The starting design was a 67-residue minibinder with four strands and a helix, modelled with its strands lying against a peptidase inhibitor from Streptomycetaceae.

Target sequence: MRSFVRAAVTLMLTAGAVLATGAGAQAGTSDTQDTYAGCRSGYVCIYPGASWNGNRPEATYYRYGVYNLNNQIGTHRVFNNQTGGATVQLCTGYDGVGCGEKIAPWSYRDVNLTPINSIRLAP

Starting sequence: MVEIELIKDSKNKVKIDVQEPNKKGDYPVLFLILKDGKKSSKRKDFKGLASFKDAVKLAIKLGKKLL

Backbone model:
Amino acid sequence: MRSFVRAAVTLMLTAGAVLATGAGAQAGTSDTQDTYAGCRSGYVCIYPGASWNGNRPEATYYRYGVYNLNNQIGTHRVFNNQTGGATVQLCTGYDGVGCGEKIAPWSYRDVNLTPINSIRLAP
Amino acid sequence: MVEIELIKDSKNKVKIDVQEPNKKGDYPVLFLILKDGKKSSKRKDFKGLASFKDAVKLAIKLGKKLL
């Protein structure tokens, strides 16, 4: 019986996307080194749809704590770019009530935010 | 930007996200790993590559080792 490794390549092209030749060396800013998809190091970022939205988050969060969400309908990408093992949880209630799994750094979830009313950022 | 999914079976997958080069010319890459049903992630910035195509090739090579 043969084992198969399947590779599915999804090429997501945005209109006007051009291969960047970013060979210009700007030495030594940790912020630019740690940015991913427009989400700066230390941040949690929320994107519309199940995509990076052209590297443009629609909401960003930096300080630990609970943030009530307003008018977040449908699928969004929630990306944890925090440091130090810090987490984000999606909570069905306001004020951090009913929080689900802890999302680790450098991880994202494409999730329906309609039933989500707050998020919790924690060390 | 390119998203690639490598699938061994329903419990063993790697999703790879390869970004365009940053200001330093590095290629930020995320690996979202499902190994025996357990989730993990890894971020690597690929340095010293001549092209985006090379970054994608390296990401696939490393992703296969993570299955």

Structures and outcomes were computed, not measured, with each effect judged by comparing predicted interfaces.

Binder L30, on the third strand, sat among the target's aromatic residues Y36, W52, F79, W106 and Y108. Binder D17, Q19, P28 and R43 also gathered around target Y36. The binder's first strand made backbone hydrogen bonds to the target's N-terminal segment, and its E3 formed a salt bridge with target R77.

The first step was Q19A/S41Y. Binder Q19, in a loop, had touched target Y36 and A37 and hydrogen-bonded to N55, while fourth-strand S41 had bonded to target S107 and the backbone of P105 and W106. The result was a predicted loss. No reliable binding pose emerged, perhaps because alanine gave up a hydrogen bond or tyrosine was too large so near the target backbone.

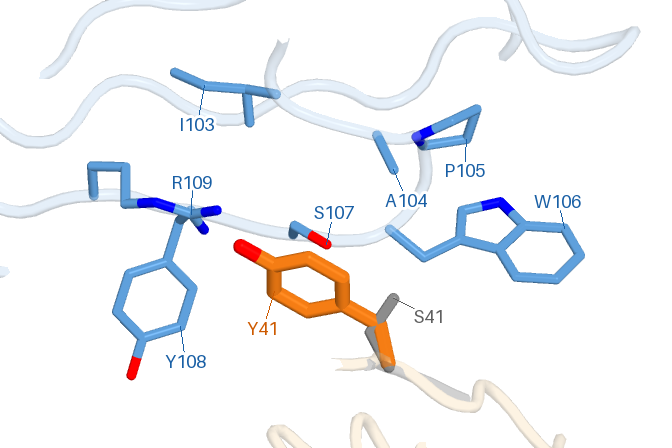
S41Y near target residues I103 to R109, with the old side chain gray, the new one orange and the target blue. These views use one predicted model apiece and draw its polar contacts as dashes; the description keeps to bonds found in a majority of the models.

Next came D17S/K39W. Second-strand D17 had lain against target Y36 and W52 and hydrogen-bonded to both, and fourth-strand K39 had sat near the like charge of target R109. The pair brought a large predicted gain and became the working design. S17 kept both aromatic contacts, the bond to W52 and a backbone bond to Y36, while W39 rested against target R109. The pose shifted, adding a salt bridge from binder K15 to target D110 and bringing binder E3 against target W52, though Q19 left target A37. Relieving charge repulsion and removing a carboxylate from aromatic surroundings could both have helped, but neither substitution was tested alone.

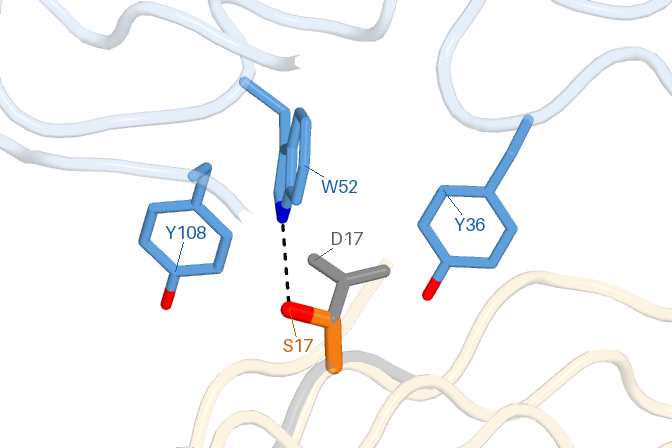
D17S beside target Y36, W52 and Y108.

E5M/Q19T altered a first-strand glutamate that grazed target R6 and the loop glutamine that met target Y36 and N55. A large predicted loss followed, and the binder could not be placed with confidence. Threonine is polar but, like alanine, may have been too short to reach N55.

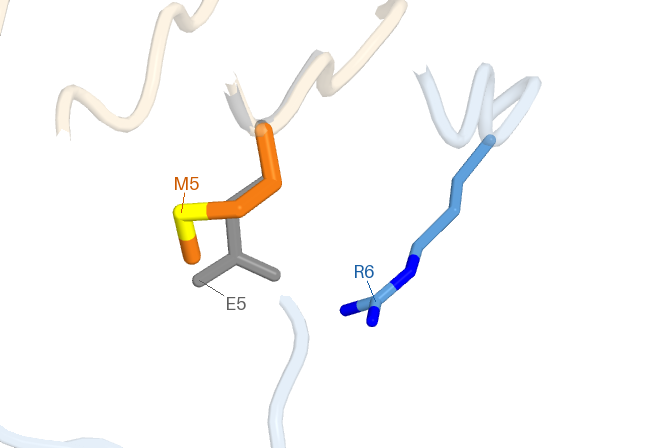
E5M next to target R6.

In L6D/S41N, first-strand L6 had no lasting target contact, whereas S41 lay against target W106 and S107 and bonded to the W106 backbone. The predicted loss was large, leaving no dependable pose. Asparagine and the earlier tyrosine both exceed serine in size, suggesting limited room at position 41, although the new charge at position 6 could also have been responsible.

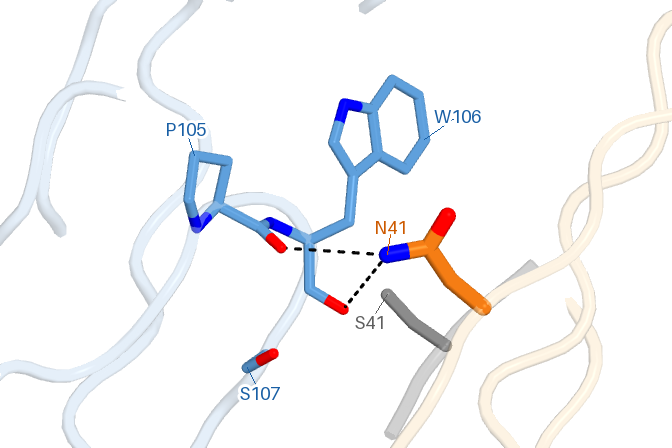
S41N with target P105, W106 and S107.

V18E/Q19I changed second-strand V18, which only brushed target Y36, along with its neighbour, which contacted target Y36 and N55. This produced a large predicted loss and an uncertain pose. Every replacement of Q19 had removed the amide that bonded to N55, a plausible shared cause, but each had come with another substitution.

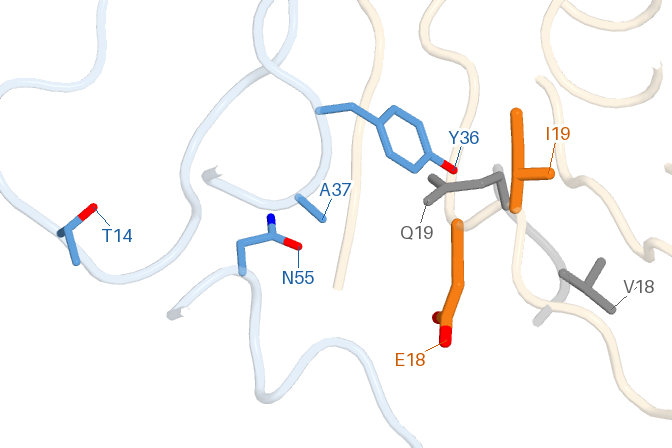
V18E/Q19I near target T14, Y36, A37 and N55.

The following step was M1Q/L49M. Binder M1, opening the first strand, had leaned on target A37 and W52, and loop residue L49 had no regular partner on the target. A predicted gain made this the working design, now carrying M1Q/D17S/K39W/L49M. In a shifted pose, Q1 hydrogen-bonded to target N55, while M49 stayed out of the interface. Exchanging nonpolar contact for a bond between polar residues seemed the likelier cause, though it was not isolated.

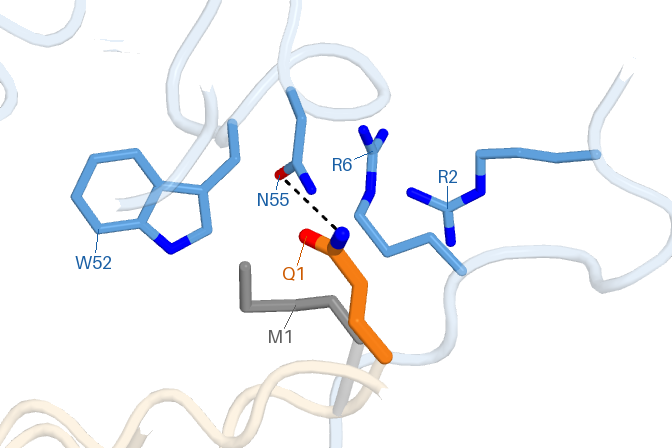
M1Q among target R2, R6, W52 and N55.

F46Y/K65Q involved a fourth-strand and a helix position, neither in sustained contact with the target. The step gave a large predicted loss. The new residues also stayed off the target, and binder K15 lost its packing against target Y108. Direct contacts at the substituted positions did not explain the result.

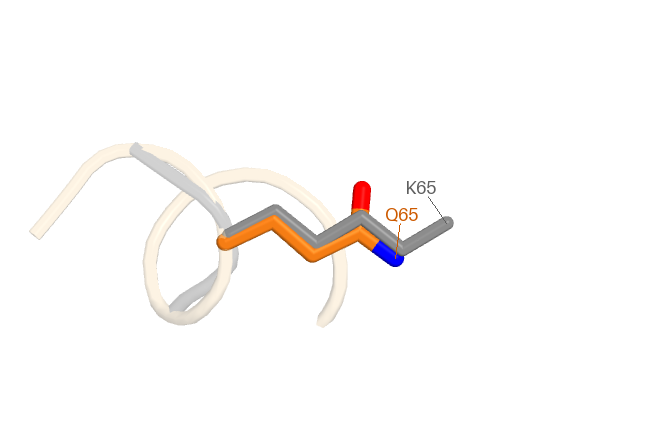
K65Q, with no target residue near enough to be drawn.

L32F/K61I replaced a third-strand leucine that lay on target S107 and Y108, together with a helix lysine outside the interface. A large loss was predicted, with no trustworthy pose. The wider, rigid phenyl ring may not have fitted where leucine did, or the β-branched isoleucine may have unsettled the helix.

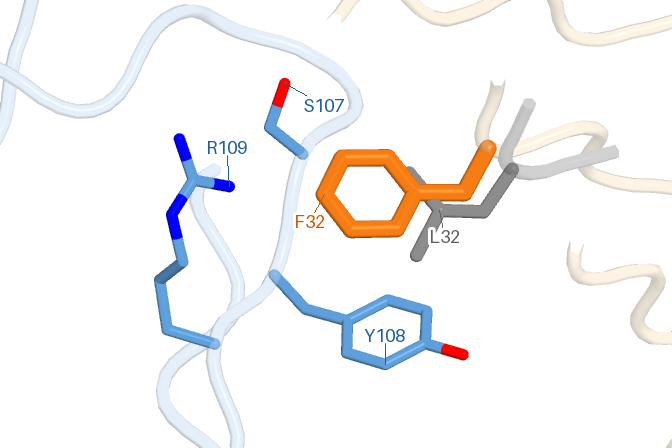
L32F beside target S107, Y108 and R109.

In E5I/R43N, E5 had no persistent contact, but fourth-strand R43 hydrogen-bonded to the backbone of target D34 and T35 and lay against Y36 and W106. The outcome was a large predicted loss, and the binder's placement became unreliable. Arginine can stretch along aromatic rings while donating hydrogen bonds at its tip, and asparagine was probably too short to do both.

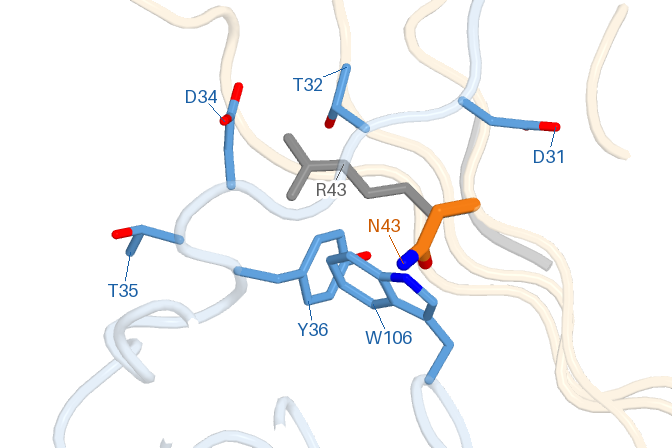
R43N near target D31, T32, D34, T35, Y36 and W106.

K15D/E20K reversed two charges. Second-strand K15 had rested on target Y108 and formed a salt bridge with D110, while loop residue E20 had not engaged the target. The reversals led to a predicted loss. D15 only skimmed Y108, the salt bridge was gone, and K20 found no partner. A short acidic side chain presumably suited the neighbourhood of target D110 less than a long basic one.

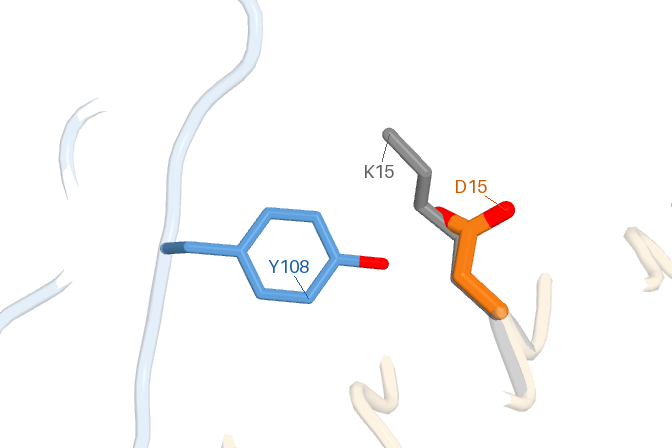
K15D next to target Y108.

I4R/K8R put arginines on the first strand, where I4 had lightly touched target V9 and K8 had made no stable contact. The prediction was essentially unchanged, and the working design was retained. Neither arginine settled on the target. As the pose shifted, binder S17 gained a hydrogen bond to target Y36 and binder R43 lost one to the target D34 backbone, changes that may have offset each other.

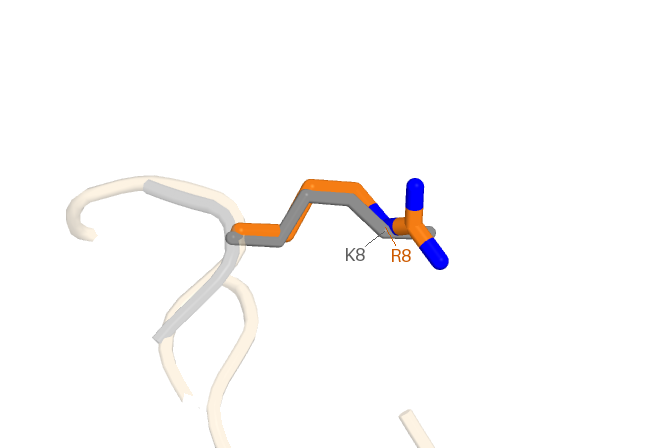
K8R, with no target residue within drawing distance.

L30D/R43M replaced the leucine nestled among target Y36, W52, F79, W106 and Y108, and the arginine bonded to the backbone of target D34 and T35. It caused a large predicted loss with no credible pose. Burying a carboxylate among aromatic rings is generally costly, and methionine lacks arginine's side-chain hydrogen-bond donors, so either substitution might have sufficed.

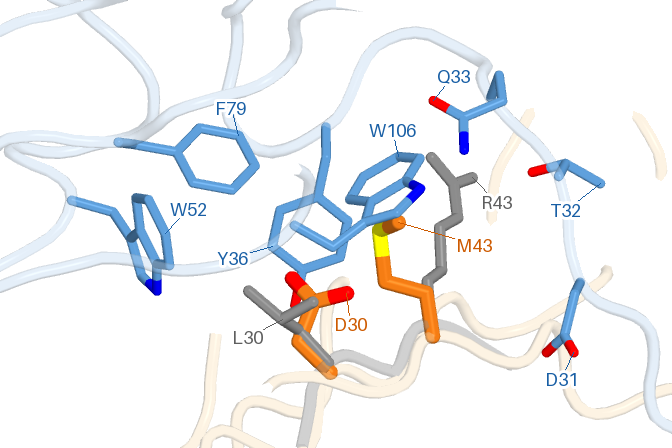
L30D/R43M amid target residues including Y36, W52, F79 and W106.

With I4F/L58P, the substitutions fell on the isoleucine that grazed target V9 and on a helix leucine clear of the target. The predicted loss was large, and no pose could be assigned confidently. Proline interrupts helical hydrogen bonding and may have disturbed the binder's fold, although a contribution from F4 could not be excluded.

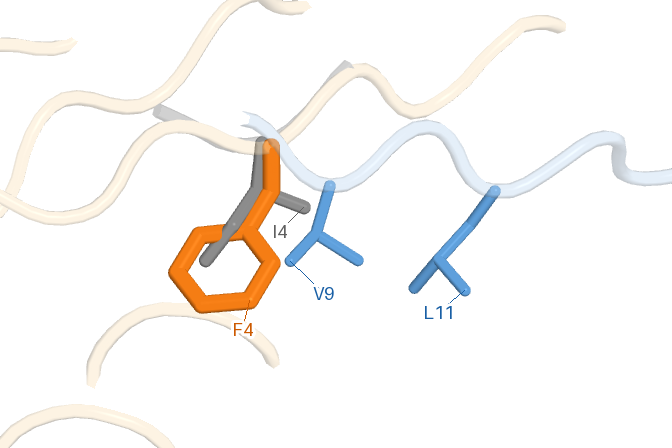
I4F beside target V9 and L11.

I7F/F46M changed first- and fourth-strand residues that had no consistent target contact in the working design. Neither a clear gain nor a clear loss was predicted, and the pair was not carried forward. Binder F7 made backbone hydrogen bonds with target V5 and R6 and lay against R6, while binder S17 added a bond to target Y36. Extra contact with the target's N-terminal segment apparently counted for little, unless M46 cancelled a benefit.

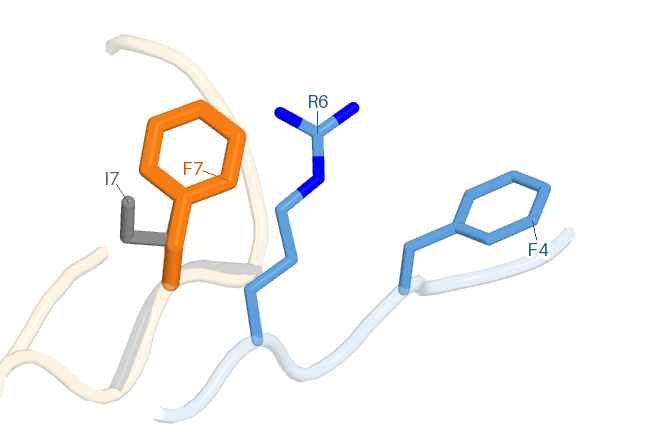
I7F with target F4 and R6.

P28M/R43Q addressed two residues that touched target Y36: third-strand P28, and R43, which also reached target D34, T35 and W106. A large predicted loss resulted, and the pose was ill defined. Glutamine, like asparagine and methionine, lacks the charged guanidinium group, consistent with a need for arginine here. Losing proline's backbone constraint may also have mattered.

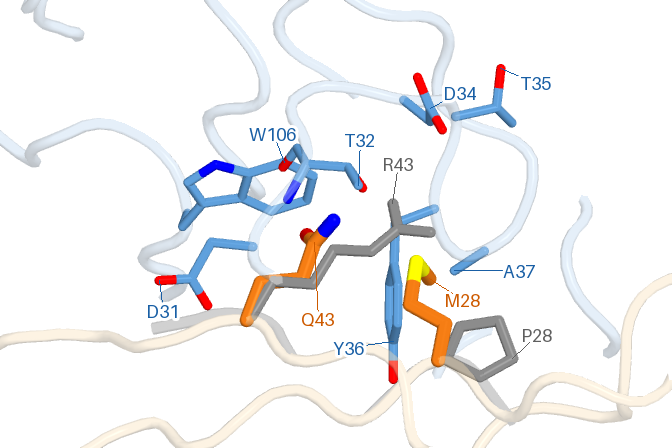
P28M/R43Q near target residues including D34, T35, Y36, A37 and W106.

S17I/K61Y combined a change at the serine that touched and hydrogen-bonded to target Y36 and W52 with one at a helix position off the interface. The variant showed a large predicted loss and lacked a convincing pose. Both aspartate and serine had bonded to W52, which the bulkier, nonpolar isoleucine side chain could not do. However, both steps that replaced K61 lost heavily, so the helix remained a possible cause.

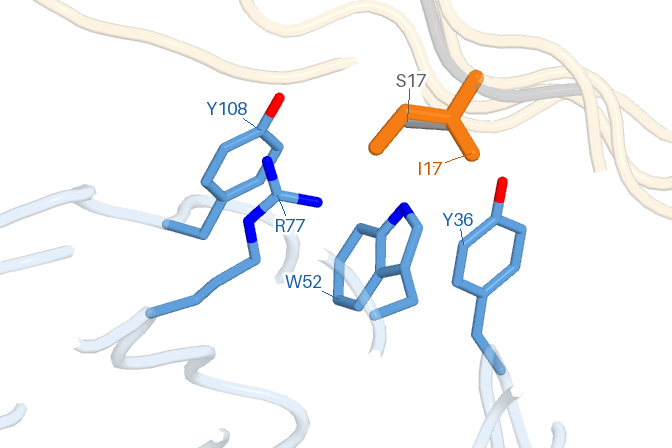
S17I among target Y36, W52, R77 and Y108.

In V2L/K64W, first-strand V2 had made only glancing contact with target V9, and helix residue K64 had made none that persisted. The step ended in a large predicted loss. The pose shifted, with L2 against target L11, W64 against target V5, and new hydrogen bonds from binder E3 and S41 to target W52 and S107, respectively. These added contacts did not account for the loss.

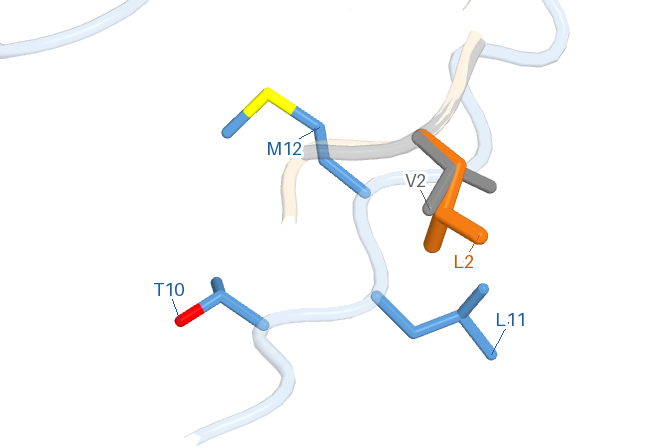
V2L beside target T10, L11 and M12.

The best design overall was M1Q/D17S/K39W/L49M, which had a confidently modelled interface and represented a large predicted gain over the start.

Final sequence: QVEIELIKDSKNKVKISVQEPNKKGDYPVLFLILKDGKWSSKRKDFKGMASFKDAVKLAIKLGKKLL

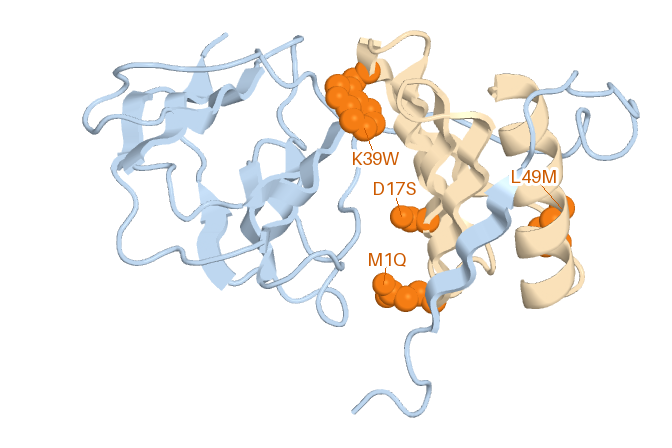
The final complex, with the target pale blue, the binder pale orange and the side chains that differ from the start as orange spheres.

Taken together, the predictions favored a binder that covered the target's aromatic patch with leucines at positions 30 and 32 and proline at 28. Around these they favored small hydrogen-bonding serines at 17 and 41, glutamines at 1 and 19 reaching target N55, and arginine at 43 spanning target Y36 and W106 to the backbone of D34 and T35. The preferred charges were complementary, with binder E3 facing target R77 and binder K15 facing target D110, and tryptophan replaced lysine at 39 beside target R109. Because substitutions came in pairs, these assignments remained inferences. The predictions disfavored like charges across the interface, an acid in the aromatic patch, added bulk at 17, 32 or 41, shorter side chains at 19 or 43, and proline in the helix, and they showed no gain in steps that added contacts with the target's N-terminal segment.